# Fitting a minibinder to a PIN domain

A lone histidine sits on a helical face of a PIN domain-containing protein from the TACK group, among hydrophobic and charged neighbours. What should a 76-residue minibinder offer this surface?

Target: MPKITFIDSNVFIYVMLKDPSYGHVALDILTRFERGEEVGIISTLVLSQVFAHLARKKKWSAMDKFFEYIEGIPIRVIETTLKDFRRAKELKKKLNLPWRLWDDLIIVSQMERLNIKKIYSNDVDFDAISDVERVFR

Starting binder: NEKELEELIERLLRELYKKADAEMYKILKKVYKKFQKKIRKAKKKGKGKEKKEKIEDIMEDFILKLKIMMRLQLDN

The predicted pose of the binder on its target:
């Protein structure tokens, strides 16, 4: 059975914007989903993060390409719910984490309710959150 | 099958090198270098059918990376 892994927005952004340091690593990650070795999950929050970043960089055509790409590979998109926000608030308080980690905490709450332990991300802030295995390779 | 994969790789690389910008070239160089290293290791280590299958798997993986780059990184 293929493994199910959550994917952070920076993986897509590094490929889309041709990051010179991390683009090749992010490309390796996406290839695993294309091969069907893993099933990737993102949420509508992650989608919004990618679109917002591309919009800030004025990469309009890349936004269409990203949407088409996601629909063409085995990456599932889940909804972001108010319940995810409530759980993120509980985690923030419990772990005494700053507001700047808010999006990361929502992502962790989504991973938790889906029983997903692993995330592909270059964001080391996930290392501050127990029960999350962050991989960027 | 290996010859067919080699021909496809050559066609994809020619297209990418023709159309890629400087940023894309930097990524392609790293990806290609890793691909070459994996092929050299596979040729040294395996025997017979298992070696051939591993080499073809490495080539297919590389082809997928090139296709992802074409879909996501080419502006035109």

Structures and outcomes alike come from a model's predictions, and none is measured. Changes are always to the binder, and each design is compared with the baseline, the best so far.

## Helix 2 and its neighbours

What happens with I27V and K30A?

Result: Binding is about as likely, by the model, and the baseline stays. V27 keeps target K18 but leaves G23 and H24. A30 still meets target H24 without lysine's hydrogen bond to the P20 backbone, so that bond seems dispensable here.

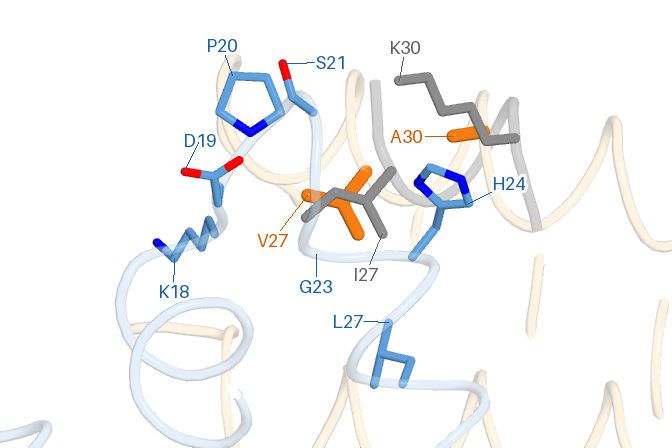
I27V and K30A near target K18, P20 and H24, with old side chains gray, new ones orange and target residues blue. These views use one predicted model apiece and draw its polar contacts as dashes; the description keeps to bonds found in a majority of the models.

How about E4A, K26V, K33E and L64V?

Result: This design is more likely to bind, by the model, and becomes the baseline. V26 settles against target P20, a plausible hydrophobic match. V64 keeps leucine's partners, target T31, E34 and R35, and binder E60 gains a salt bridge to R35. Positions 4 and 33 make no lasting contact; no single change can take credit.

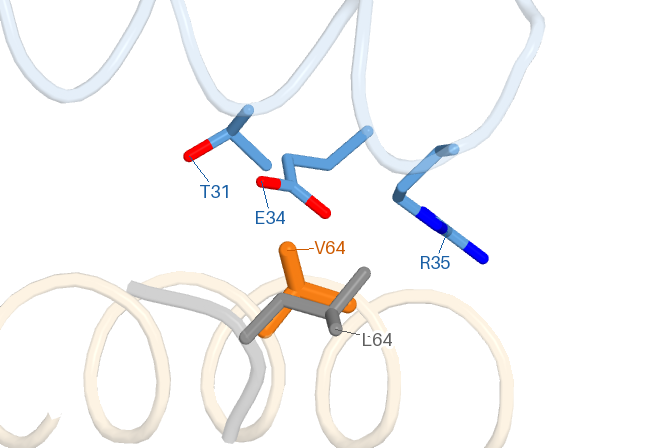
L64V beside target T31, E34 and R35.

What do K30T and E60W do?

Result: Predicted binding becomes less likely, so neither is kept. T30 loses the hydrogen bond to target P20, and uncharged W60 only grazes target R35, ending a salt bridge.

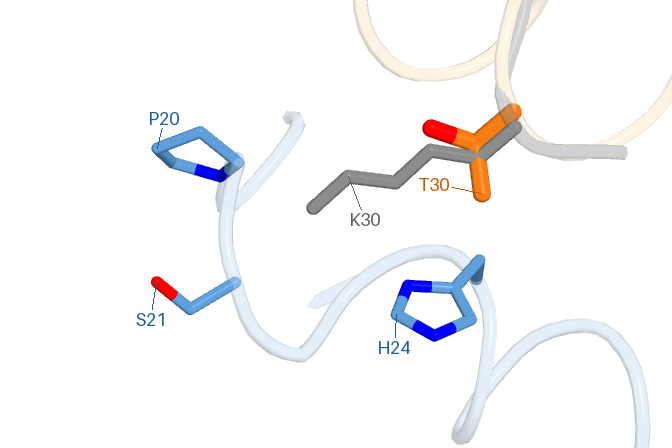
K30T near target P20, S21 and H24.

And I27M, V31L, D61E and Q73K together?

Result: The model finds binding far less likely. M27 and L31 both rest on target L27, E61 still pairs with R35, and K73 makes only glancing contacts. Elsewhere, links to target K18 and P20 disappear, perhaps because bulkier side chains displace helix 2.

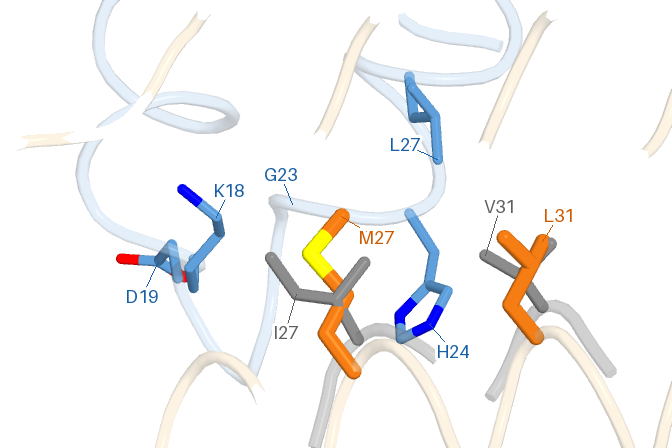
I27M and V31L near target K18, G23, H24 and L27.

## Around target L27 and R35

What follows from K65T and Q73M?

Result: The chance of binding rises, by the model, and both enter the baseline. T65 trades a salt bridge with target D28 for a hydrogen bond to T31, still touching L27. Where glutamine hardly made contact, M73 lies against target V15, K18 and L27, a largely hydrophobic patch that probably suits it.

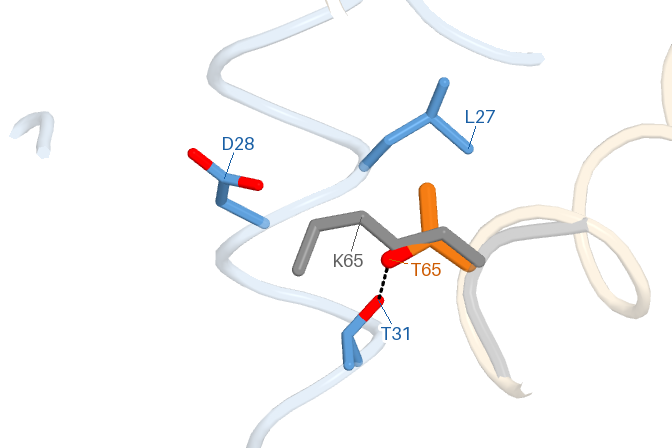
K65T beside target L27, D28 and T31.

Where do K30Y and E60D lead?

Result: Binding is far less likely, by the model, which cannot place the binder reliably. Tyrosine may crowd target P20 and H24, while aspartate shortens the reach toward R35, but both explanations are conjecture.

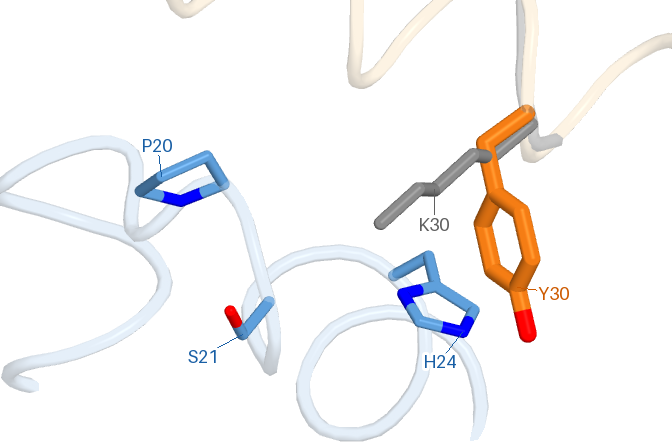
K30Y laid onto the earlier design's pose, near target P20, S21 and H24.

What about D61Q and I68F?

Result: The predicted likelihood of binding drops sharply, leaving no dependable arrangement. Glutamine gives up the charge that paired with target R35. Phenylalanine may be too bulky where I68 nestled against target L27, L30 and T31.

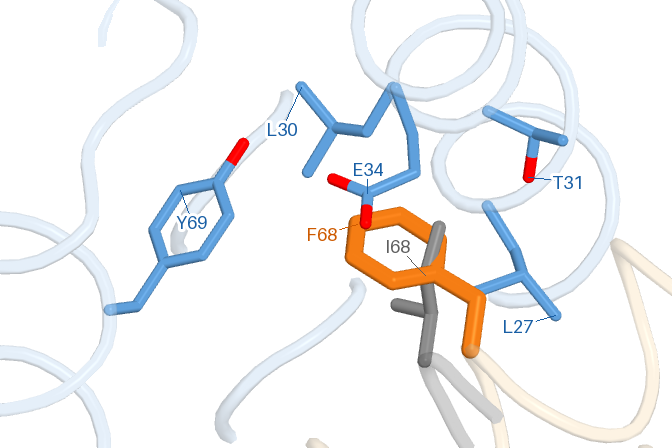
I68F near target L27, L30, T31 and Y69.

How do M24A, E60A, I68R and M73A fare?

Result: This design is much less likely to bind, by the model, and its placement is uncertain. R68 brings charge to target L27 and L30, while A73 removes methionine's reach toward V15, both plausibly costly. A60 cannot form a salt bridge, and M24 only brushed target K18.

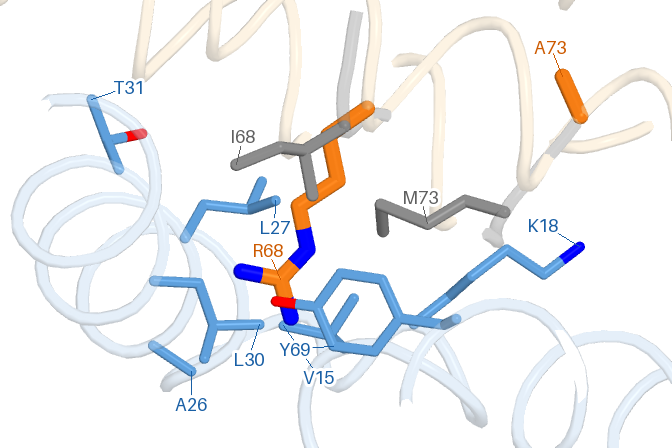
I68R and M73A laid onto the earlier design's pose, near target V15, K18, L27 and L30.

## The binder's tail and the edges of the site

What comes of E60D, D61S, L72I and N76Y?

Result: The model rates binding less likely. D60 keeps its salt bridge to target R35, while S61 retains only contact. I72 preserves target V15, M16 and Y69, and Y76 adds a hydrogen bond to the M16 backbone. Although V64 loses target E34, the contacts do not clearly explain the decline.

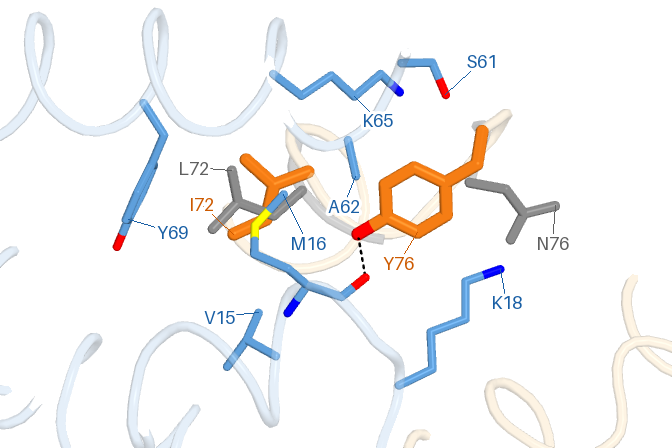
L72I and N76Y near target V15, M16, K18, K65 and Y69.

Do K34R and E60A matter?

Result: The predicted chance of binding is essentially unchanged, as is the baseline. R34 maintains the salt bridge to target D28 and adds H24. A60 loses its bridge to target R35, perhaps affordably because binder D61 also pairs there.

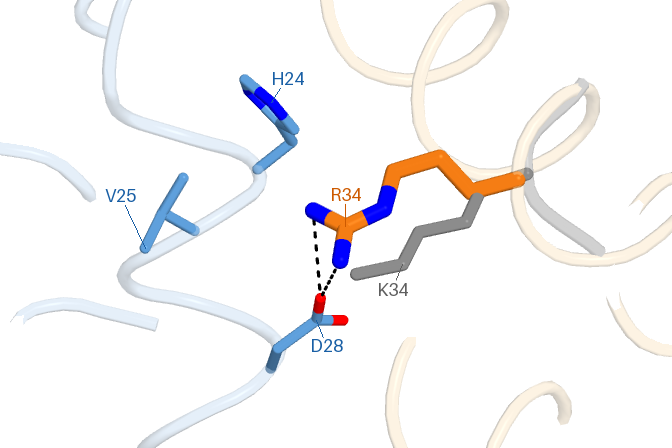
K34R beside target H24, V25 and D28.

What about L74G and N76D?

Result: Binding is more likely, by the model, and both are carried forward. Both positions only skim the target, before and after. Elsewhere, I27 regains target H24, and I68 exchanges T31 for Y69. A more flexible tail might help, but the contacts leave the cause open.

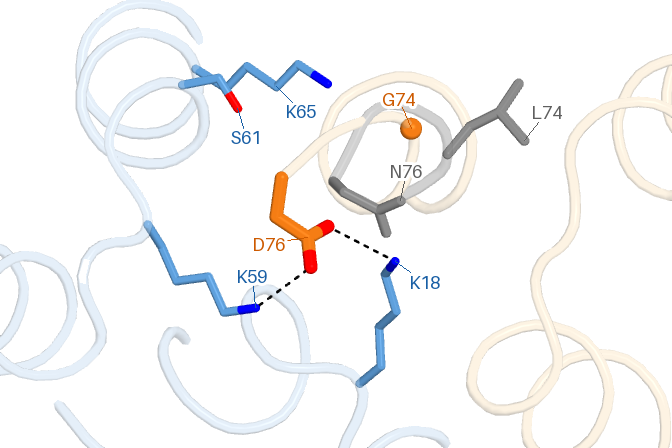
L74G and N76D near target K18, S61 and K65.

What if I27V and K30A come with M24A and E33Q?

Result: Now the model makes binding far less likely. V27 again loses target G23 and H24, and A30 the bond to P20. That pair was tolerated earlier, so the other changes or the altered baseline may matter. Positions 24 and 33 have little or no target contact; M24 might support the binder's own fold.

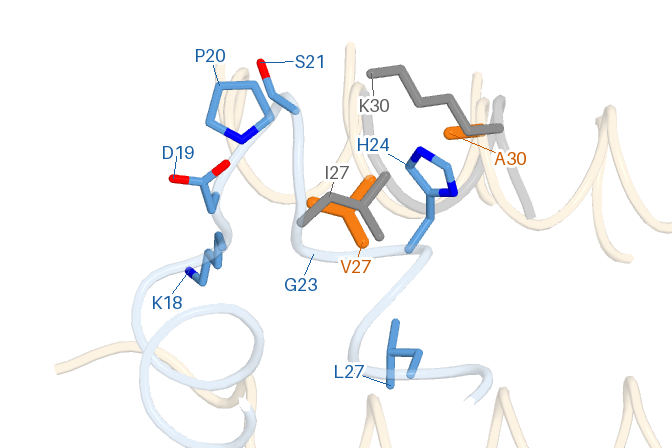
I27V and K30A near target K18, P20, G23 and H24.

How does the model treat A20G and L72V?

Result: It judges the design less likely to bind. Position 20 stays clear of the target, and V72 still meets target V15, M16 and Y69, though I27 loses G23 and H24. Valine may fill this patch less well, or glycine may loosen the binder's loop.

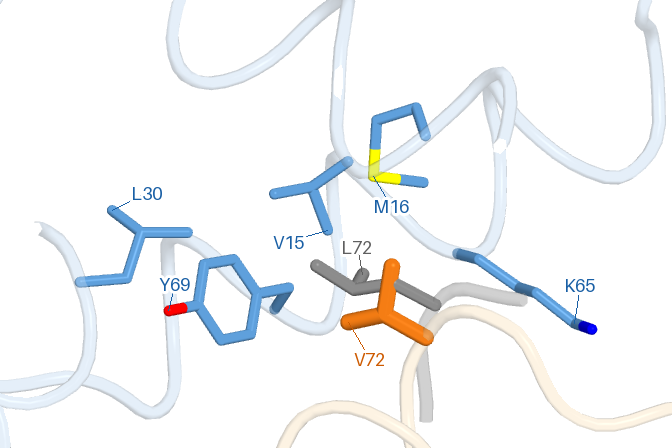
L72V beside target V15, M16 and Y69.

And R71Y with D75Q?

Result: Binding becomes much less likely, by the model, with no trustworthy placement. R71 paired with target E34 and leaned on Y69, whereas D75 only grazed K65. Losing arginine's salt bridge is the more obvious suspect.

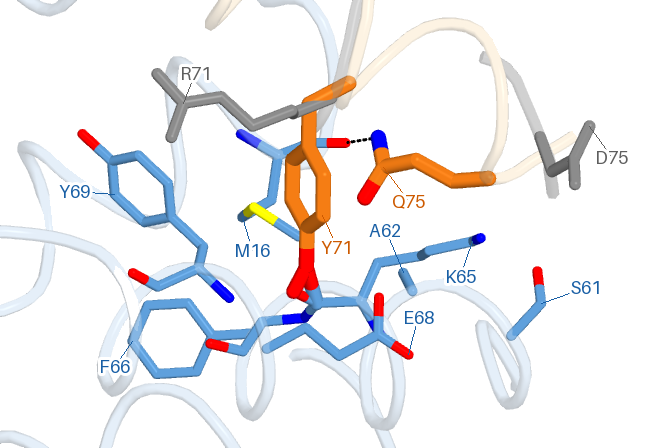
R71Y and D75Q near target K65, E68 and Y69.

## Along helices 2 and 3

What do V26G and K30Q bring?

Result: The design is about as likely to bind, by the model, and the baseline stands. G26 leaves target P20, and Q30 keeps H24 without the bond to P20. Gripping this proline therefore seems optional.

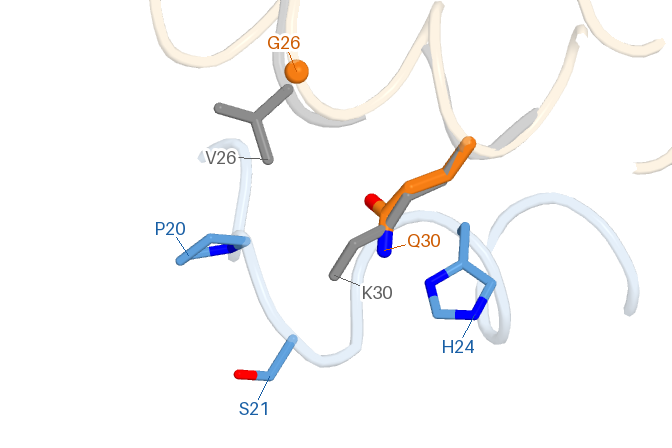
V26G and K30Q near target P20, S21 and H24.

What happens with I27V, K34E, K38R and D61S?

Result: The model finds this design more likely to bind, making it the baseline. R38 takes over the salt bridge to target D28 as E34 withdraws, and V27 holds target K18 and G23. S61 touches target R35 without a bridge, but removes a negative charge near target E37, possibly easing repulsion. I27V and D61S also appeared in poorer designs, so context seems important.

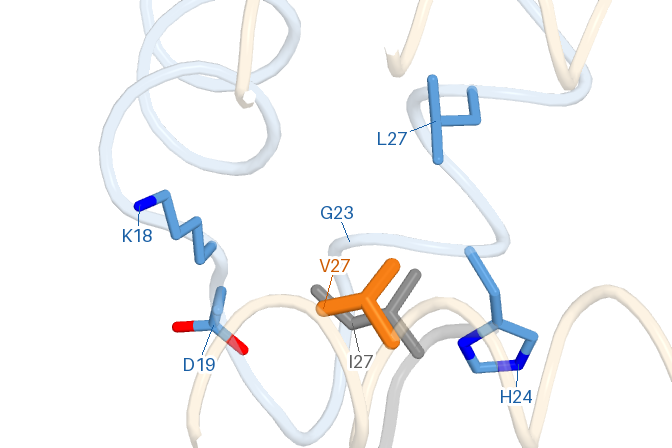
I27V near target K18, G23 and H24.

How about V27L, V64A, I68H and R71K?

Result: Predicted binding is far less likely, and no reliable complex emerges. H68 puts a polar ring where isoleucine met target L27 and L30, and A64 offers less to T31, E34 and R35. L27 adds bulk by target K18, while K71 keeps the charge but loses arginine's flat tip. Any could contribute.

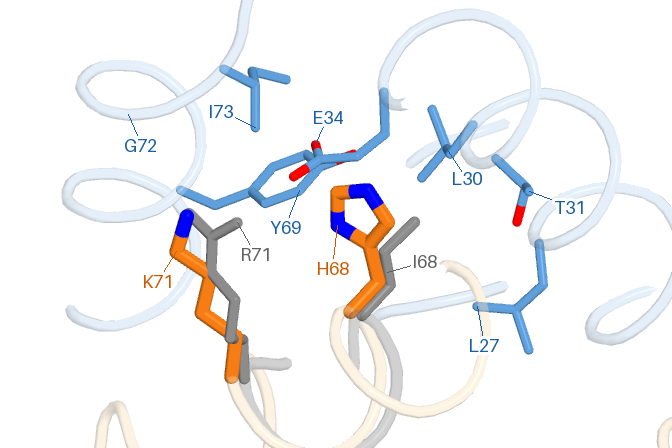
I68H and R71K laid onto the earlier design's pose, near target L27, L30, E34 and Y69.

What follows from V26I and D57L?

Result: By the model, the design is less likely to bind. I26 still meets target P20, but L57 cannot keep aspartate's salt bridge to R35, and T65 loses target L27. The missing charge may matter more now that position 61 is neutral.

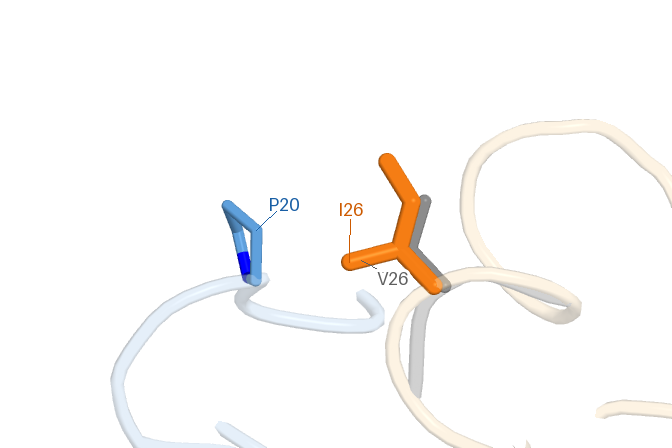
V26I beside target P20.

And E23D, S61A, R71D and M73V?

Result: The modelled chance of binding falls steeply, and the binder's position is unresolved. D71 sets a negative charge where arginine paired with target E34, probably causing repulsion. D23 and V73 shorten side chains that reached target K18, and A61 loses a hydroxyl beside R35.

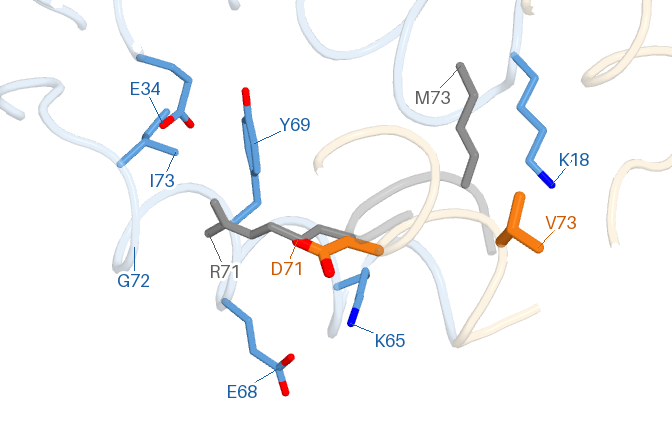
R71D and M73V near target K18, E34 and Y69.

## What this target wants

The best design overall is the baseline completed by I27V, K34E, K38R and D61S. By the model, it is far more likely to bind than the start, with a confidently predicted interface.

Final binder: NEKALEELIERLLRELYKKADAEMYVVLKKVYEEFQKRIRKAKKKGKGKEKKEKIEDIMESFIVTLKIMMRLMGDD

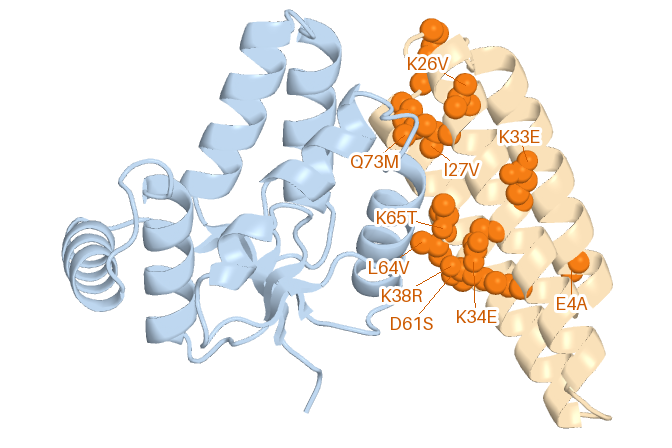
The final complex, with the target pale blue, the binder pale orange and side chains that differ from the start as orange spheres.

The predictions favor a hydrophobic centre on helix 3: I68 and M69 against target L27, L72 against V15, M16 and Y69, and M73 against V15 and K18. Compact V64 and hydrogen-bonding T65 suit target T31, while valine or isoleucine at binder position 27 suits target K18.

Around that centre they favor complementary charges: R71 for target E34, R38 for D28, D57 and E60 for R35, and D21 and D75 for K18. The bridge from position 60 and the contacts with target P20 could each be lost in some designs without predicted cost.

They disfavor designs that replace I68 or R71, shorten M73, swap L72 for isoleucine or valine, trim M24, or put methionine or leucine at position 27. Because these changes always came with others, each warning remains an inference.